# A nanobody interface with an Agrococcus DUF1540 protein

The target was a DUF1540 domain-containing protein from Agrococcus.

Target sequence: MTIEQLPTVTSCSATDCGYNHDGCHAPAITVGGDGAGCATFLPLGIDGGLPKVISHVGACQRTECVHNQSALCLAGEVRIAGGQGTAHCETYEAA

Starting nanobody: QVQLVESGGGLVQAGGSLRLSCAASGATIKGINWTWFRQAPGKEREFVAAVDWTGIITTYLPSVKGRFTISRDNAKNTVYLQMSSLKPEDTAVYYCGGVGLDLSRGGELVAYWGQGTQVTVSS

A model of the two together, with the target as the first chain:
């Protein structure tokens, strides 16, 4: 697979995540189980972001999502929402 | 072109253990978020485990949580999947993948996908 085949994370409102520096700077995130959560969420006090990196979705566990194909996301872009120590995929849509 | 190379697969009895390894071939990759997937015959590929580039955040498929452990060795640019308490339903080809910076290409962000290693768990 190539980086162009993975959707970008265009916004993330979880400002308490250590990857969030005016947007997500993790090279890739995993969308997790319950609530389509961002399983890559990094607690405050740890700086994990890489300068100038545009984040992508590297894997998704939500196999029922209309955008999921074989544990990958095929959406063009993904939005993440959150706060208070959690985050979730807003682009999630059950089939 | 950089390739991830998996190793450590094989045939094992139910209840047994294996340790899979995945290393980048041909270049040094920095900042990678490692992921393990698996695909059994006749089934779609599924997520197994992920570790972020800091090494602090790990994520697991619920059916393997407590039995599998993902870890990374940044000095060796390698990710591992320690599998224990193996069950016949764990039989699959295991793939590693990731997104990281390719230092041989000036730090370009790239995605990688390995060739896979067969794991067979007999009853």
């Amino acid at each position: 697979m190539t980086i162009e085949q993975l959707p970008t994370v265009t916004s993330c409102s979880a400002t308490d995540c250590g990857y969030n520096h005016d947007g997500c700077h993790a090279p890739a995130i995993t969308v997790g189980g319950d609530g389509a959560g961002c399983a890559t969420f990094l607690p405050l006090g740890i700086d994990g972001g890489l300068p100038k990196v545009i984040s992508h979705v590297g894997a998704c566990q939500r196999t029922e999502c209309v955008h999921n194909q074989s544990a990958l996301c095929l959406a063009g872009e993904v939005r993440i929402a959150g706060g208070q120590g959690t985050a979730h995929c807003e682009t999630y849509e059950a089939a | 072109q950089v390739q991830l190379v998996e190793s450590g697969g094989g045939l094992v009895q139910a209840g047994g253990s294996l340790r899979l390894s995945c290393a980048a071939s041909g270049a040094t990759i920095k900042g990678i978020n490692w992921t393990w997937f698996r695909q059994a015959p006749g089934k779609e590929r599924e997520f197994v485990a992920a570790v972020d580039w800091t090494g602090i955040i790990t994520t697991y498929l619920p059916s393997v949580k407590g039995r599998f452990t993902i870890s990374r060795d940044n000095a060796k640019n390698t990710v591992y999947l320690q599998m224990s308490s193996l069950k016949p339903e764990d039989t699959a080809v295991y793939y590693c993948g990731g997104v990281g910076l390719d230092l041989s290409r000036g730090g370009e962000l790239v995605a990688y996908w390995g060739q896979g290693t067969q794991v067979t768990v007999s009853s």

Every structure and effect on binding described here came from computation rather than experiment.

## The CDR loops and their target partners

According to the model, the nanobody mutations I56T/V99T likely diminished binding greatly relative to the starting design. Ile56 in CDR2 had rested against target Ile46, and Val99 in CDR3 against target Ile3, Pro27 and Ala28. The variant could not be placed reliably. Hydroxyl groups may have suited these nonpolar partners poorly, though neither mutation was tested alone.

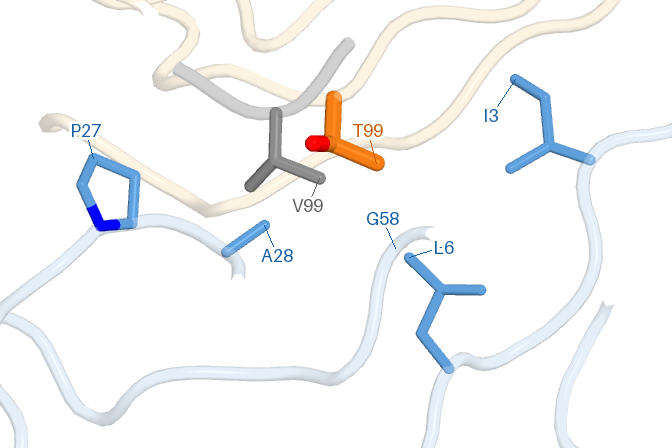
V99T near target Ile3, Pro27 and Ala28, with the old side chain gray, the new one orange and target residues blue. Dashes in these pictures mark polar contacts in a single prediction; the text counts only contacts that most of the models share.

When G31K/L109R was modeled, the complex was strongly destabilized. Gly31 in CDR1 had grazed target Pro27 and Leu50, while Leu109 in CDR3 had met target Ile3. No dependable arrangement emerged, but either positive charge could have been costly among these hydrophobic neighbors.

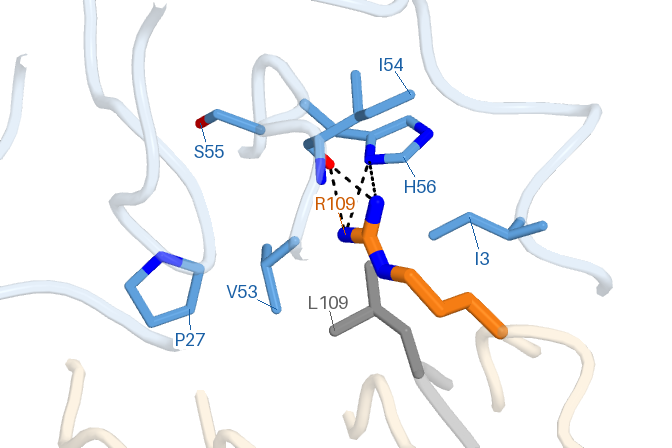
L109R near target Ile3, Pro27, Val53, Ile54 and His56.

There was reason to expect that I57H made binding much weaker. Ile57 in CDR2 had lain against target Thr40, Phe41 and Leu42. The histidine's position was uncertain, but a flat, polar ring plausibly matched this patch less well than an aliphatic chain.

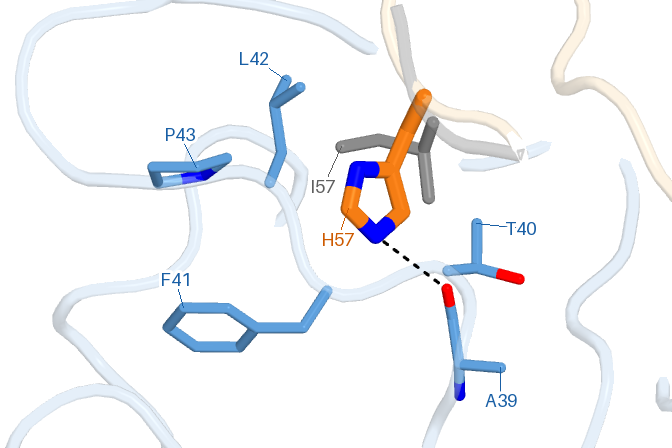
I57H beside target Thr40, Phe41 and Leu42.

The model suggested that I57L/A111V had essentially no effect on binding. The binder's Leu57 kept the isoleucine's partners. In CDR3, Val111 added target Met1 and Leu6 to the alanine's contacts with Thr2 and Ile3, but framework Trp113 lost target Met1, perhaps offsetting the gain. The starting design was retained.

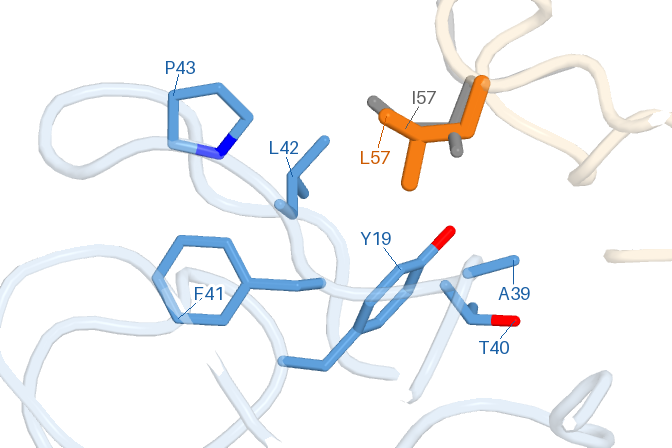
I57L beside target Thr40, Phe41 and Leu42.

Modeling D52W gave a far less stable complex. Asp52 in CDR2 had leaned on target Tyr19 and formed a hydrogen bond with it. Tryptophan lacks the carboxylate and needs much more room, either of which might explain why no clear binding mode was found.

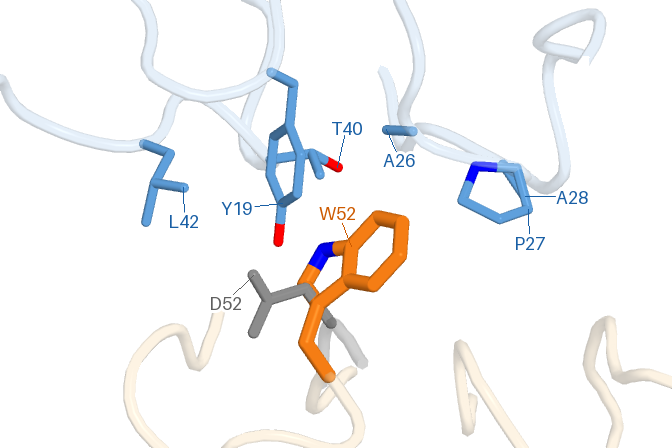
D52W near target Tyr19, Pro27 and Ala28.

## Around target Pro27, Ala28 and Leu50

G31I was expected to make binding much weaker. The binder's Gly31 had only skimmed target Pro27 and Leu50, and the variant's placement was unresolved, so contacts offered little explanation. CDR1 may have depended on glycine's small size or backbone freedom.

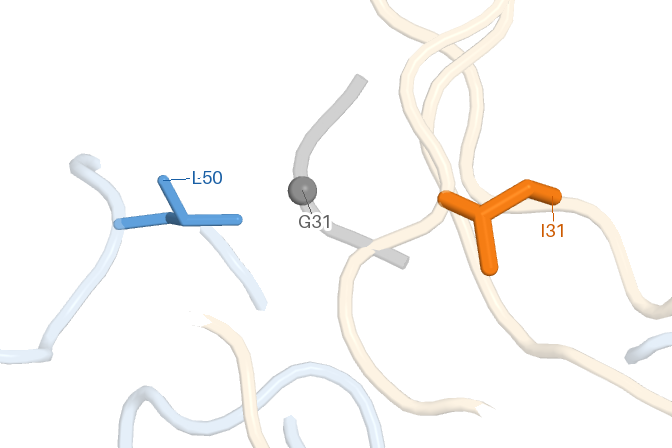
G31I near target Leu50, with the variant laid onto the earlier design's pose.

From what the model said, N33I probably diminished binding, although this was uncertain. Asn33 in CDR1 had touched target Ala28 and hydrogen-bonded to its backbone. Isoleucine contacted both Pro27 and Ala28 of the target but could not supply that bond, and the extra nonpolar contact apparently did not compensate.

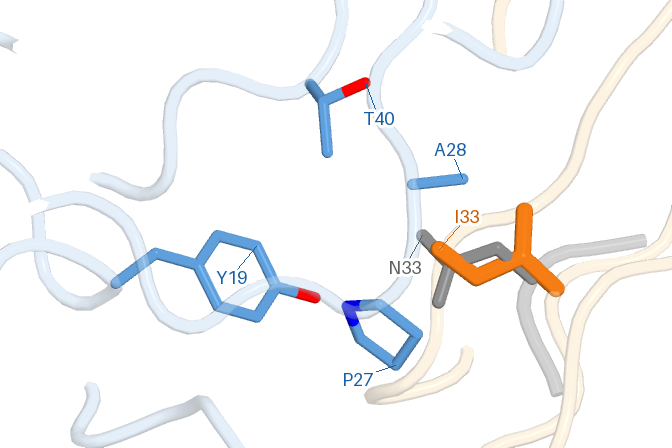
N33I beside target Pro27 and Ala28.

When T54I/V99N was modeled, the complex was greatly destabilized. Thr54 in CDR2 had made only glancing contact with target Tyr19, Leu42 and Gly48, whereas the binder's Val99 had covered target Ile3, Pro27 and Ala28. A polar amide may have been unwelcome on that nonpolar patch, but with paired mutations and no reliable structure, the cause remained open.

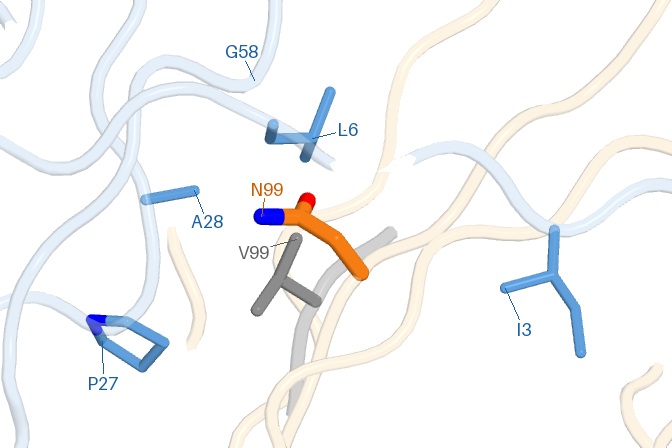
V99N near target Ile3, Leu6, Pro27 and Ala28.

There were grounds to expect that G31F/V99I weakened binding. The binder's Phe31 found no lasting partner, and its Ile99 kept target Ile3 but lost Pro27 and Ala28. Binder Ile32 and Trp53 picked up target Pro27, yet Trp53 lost its hydrogen bond to the target's Gly48 backbone, and binder Leu101 left target Leu50. The added bulk seemed to have disturbed neighboring loops.

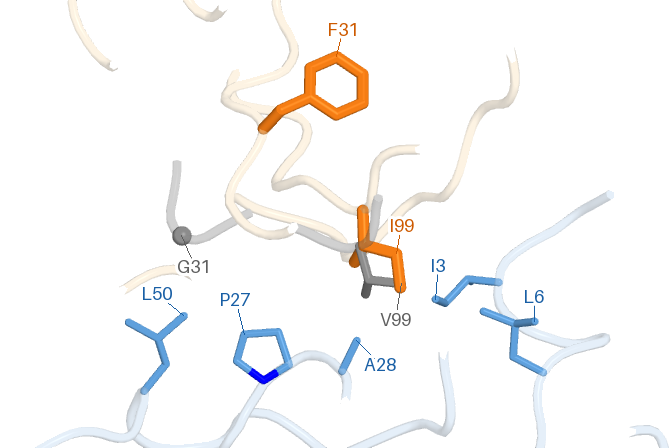
G31F/V99I with target Ile3, Pro27, Ala28 and Leu50.

By the model's account, G31V/L101I likely diminished binding. Leu101 in CDR3 had rested on target Leu50 and Val53, and binder Gly31 had brushed the same Leu50. Both replacements branch close to the backbone and may have constrained their loops, although the new contacts could not be established.

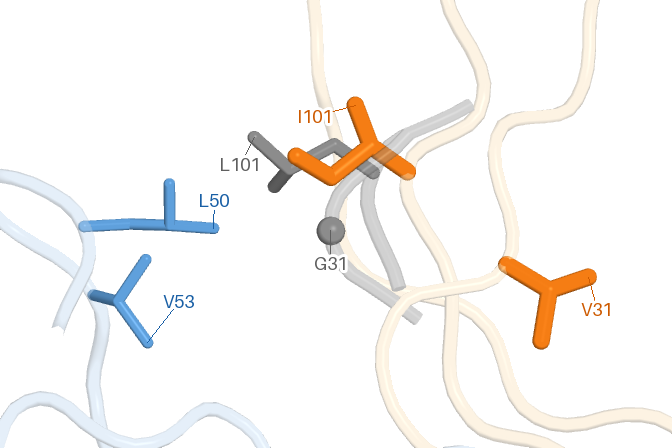
G31V/L101I near target Leu50 and Val53.

With N33P, the modeled complex was severely destabilized. Proline removed the amide of binder Asn33, the residue that had bonded to the backbone of target Ala28. Its ring may also have distorted CDR1, but no trustworthy structure was available to show this.

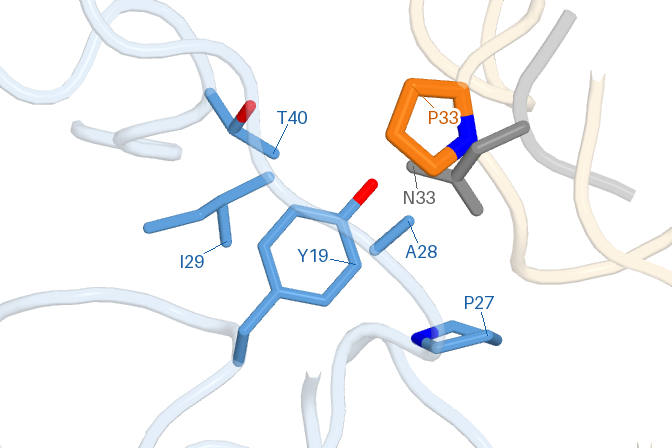
N33P near target Pro27, Ala28 and Ile29.

## The patches at target Leu42 and Ile3

T35S/I57D was expected to make binding far weaker. Thr35 in CDR1 had scarcely reached target Ala59, whereas binder Ile57 had sat against target Thr40, Phe41 and Leu42. The variant's geometry was uncertain, but a charge on that largely nonpolar patch was a plausible cause, consistent with the histidine and leucine results.

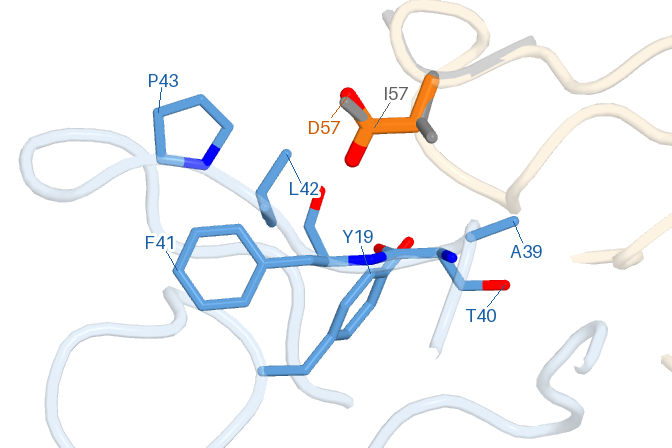
I57D near target Thr40, Phe41 and Leu42, with the variant laid onto the earlier design's pose.

The model indicated that L109M likely enhanced binding. In CDR3, Leu109 had engaged only target Ile3, while methionine also reached Pro27, Val53, Ile54 and His56. Its flexible, unbranched chain presumably followed this surface more closely. Elsewhere, framework Arg45 gained target Leu72 and binder Val99 lost target Ile3. This variant replaced the starting nanobody as the best design so far.

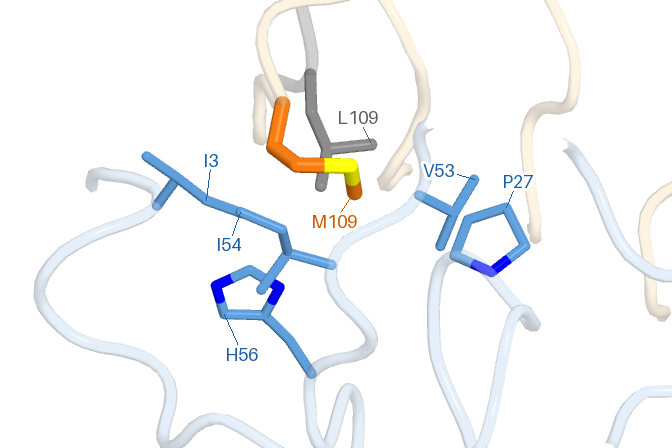
L109M with target Ile3, Pro27, Val53, Ile54 and His56.

## CDR1 and CDR2 around target Tyr19 and Ala28

When N33S/W53Q was modeled on that design, the complex was stabilized. The binder's smaller Ser33 preserved the hydrogen bond to the backbone of target Ala28. In CDR2, Trp53 had contacted target Tyr19, Pro27, Gly48 and Leu50. Glutamine kept Tyr19 and Pro27 and bonded to the target backbone at Gly49 instead of Gly48.

The backbones of binder Gln53 and Thr54 also formed hydrogen bonds with target Tyr19, although binder Ile57 lost target Phe41. A slimmer residue may have let CDR2 settle around the tyrosine, but the mutations' effects could not be separated. Both were carried forward.

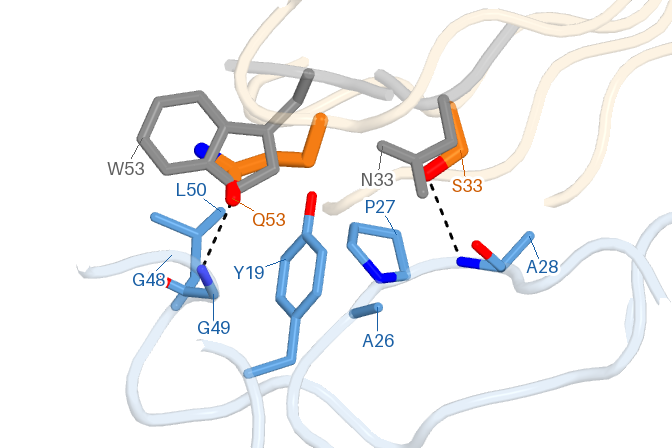
N33S/W53Q with target Tyr19, Pro27, Ala28, Gly48 and Gly49.

There was reason to expect that S33G/T59L made binding much weaker than in the best design so far. Binder Gly33 lost the serine's hold on target Ala28. In CDR2, Leu59 added target Thr30 and Gln61 to the threonine's contact with Ala39. Despite other gains, binder Gln53, Thr54 and Leu101 lost their packing against target Pro27, Tyr19 and Leu50, respectively. The new contacts apparently could not replace the old.

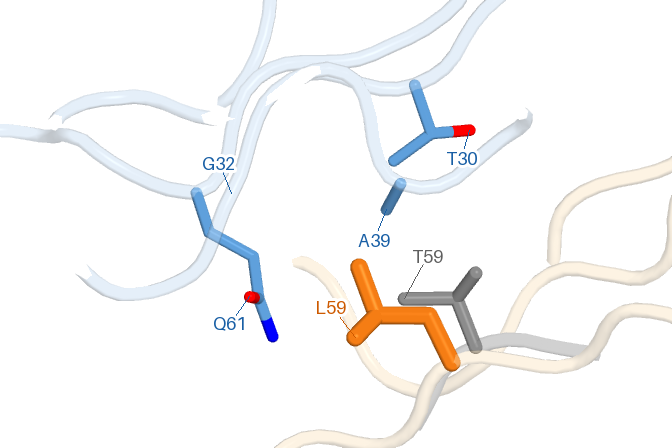
T59L beside target Thr30, Ala39 and Gln61.

## CDR3 and the neighboring loops

According to the model, V99L/V110Q likely enhanced binding. Binder Val99 had been touching target Pro27 and Ala28, and the longer leucine also reached Ile3, Leu6 and His56. Binder Gln110, like the valine before it, only grazed target Ile3, so leucine was the likelier contributor, though it was not tested alone. Binder Leu101 gained target Lys52, while Ser33 lost its hydrogen bond and Gln53 its packing against target Gly49. Both mutations joined the best design so far.

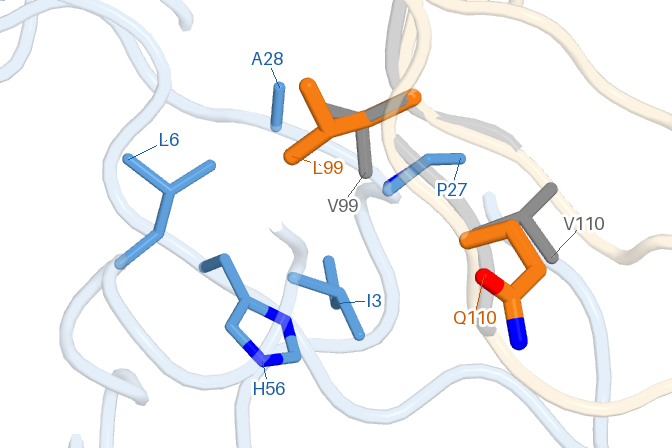
V99L/V110Q with target Ile3, Leu6, Pro27, Ala28 and His56.

When L99V/L101Y was modeled, the complex was destabilized. Restoring the binder's valine gave up target Ile3, Leu6 and His56. Binder Tyr101 merely skirted target Leu50, Pro51 and Lys52, whereas leucine had nestled against Leu50, Lys52 and Val53. The hydrogen bond from binder Ser33 returned, but seemingly mattered less than the lost CDR3 packing.

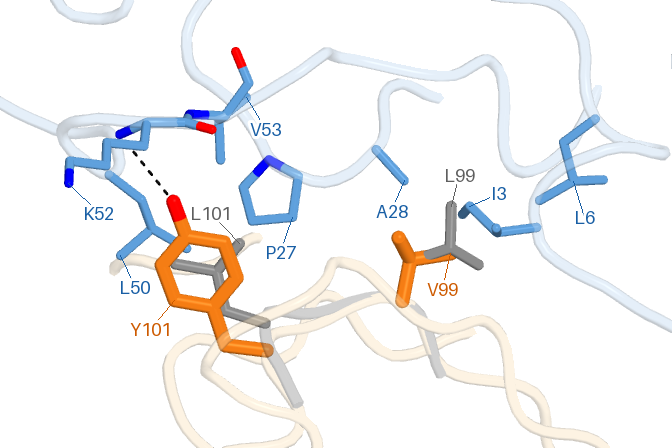
L99V/L101Y with target Ile3, Leu6, Pro27, Leu50, Lys52 and Val53.

S33D/D52G was expected to make binding far weaker. Binder Ser33 had adjoined target Ala28, and binder Asp52 had hydrogen-bonded to target Tyr19. No convincing arrangement was found. Removing the tyrosine's partner, placing a charge beside the alanine, or both could have been responsible.

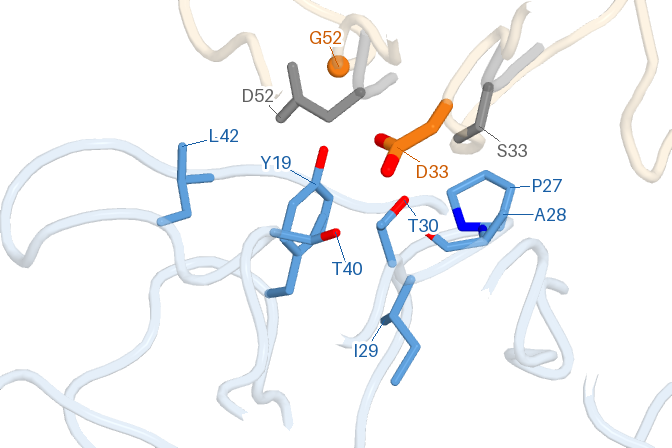
S33D/D52G near target Tyr19 and Ala28, with the variant laid onto the earlier design's pose.

The model suggested that G100S/L101I likely diminished binding. In CDR3, Gly100 had lightly touched target Pro27, and Leu101 had engaged target Leu50, Lys52 and Val53. Neither replacement maintained contact with the target, perhaps because losing glycine or moving the side-chain branch reshaped the loop. Neither was kept.

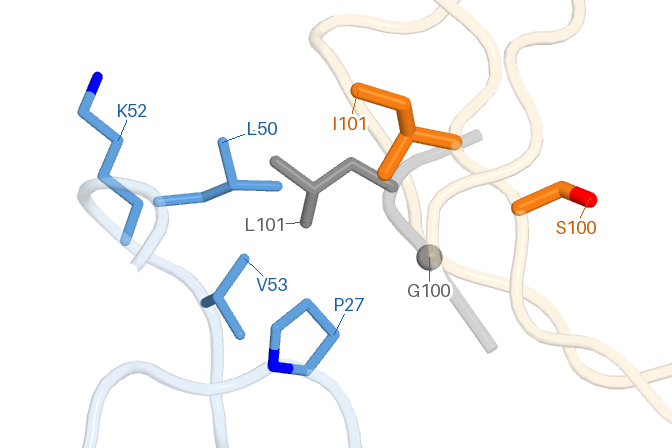
G100S/L101I near target Pro27, Leu50, Lys52 and Val53.

## The interface as a whole

The best design overall carried N33S/W53Q/V99L/L109M/V110Q and was predicted to bind far better than the starting nanobody.

Final sequence: QVQLVESGGGLVQAGGSLRLSCAASGATIKGISWTWFRQAPGKEREFVAAVDQTGIITTYLPSVKGRFTISRDNAKNTVYLQMSSLKPEDTAVYYCGGLGLDLSRGGEMQAYWGQGTQVTVSS

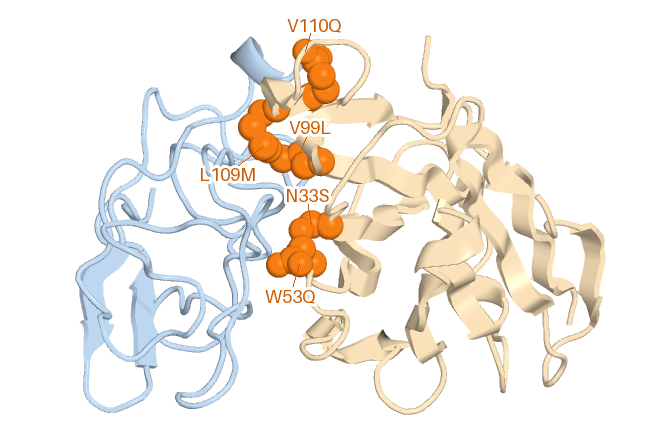
The final complex, with the target pale blue, the binder pale orange and side chains that differ from the start as orange spheres.

The predictions favored nonpolar CDR3 side chains with reach: Leu99 and Met109 around target Ile3, Pro27 and His56, and Leu101 against target Leu50 and Val53. In CDR2, they favored isoleucine or leucine at position 57 beside target Leu42, and a hydrogen-bond network around target Tyr19, built from Asp52 and the backbones of Gln53 and Thr54. In CDR1, they favored Gly31 and a small, neutral, polar residue at position 33, whose hydrogen bond appeared dispensable. Framework Phe37, Arg45 and Phe47 contacted the target surface around Ala59, Gln61 and Ser70 to Leu72, but were never varied.

The predictions argued against bulk at binder positions 31 and 52, proline at 33 and histidine at 57. Less directly, because the evidence came from paired mutations, they also disfavored charge at 33, 57 or 109, glycine at 33 or 52, polar residues at 99, and isoleucine or tyrosine in place of Leu101.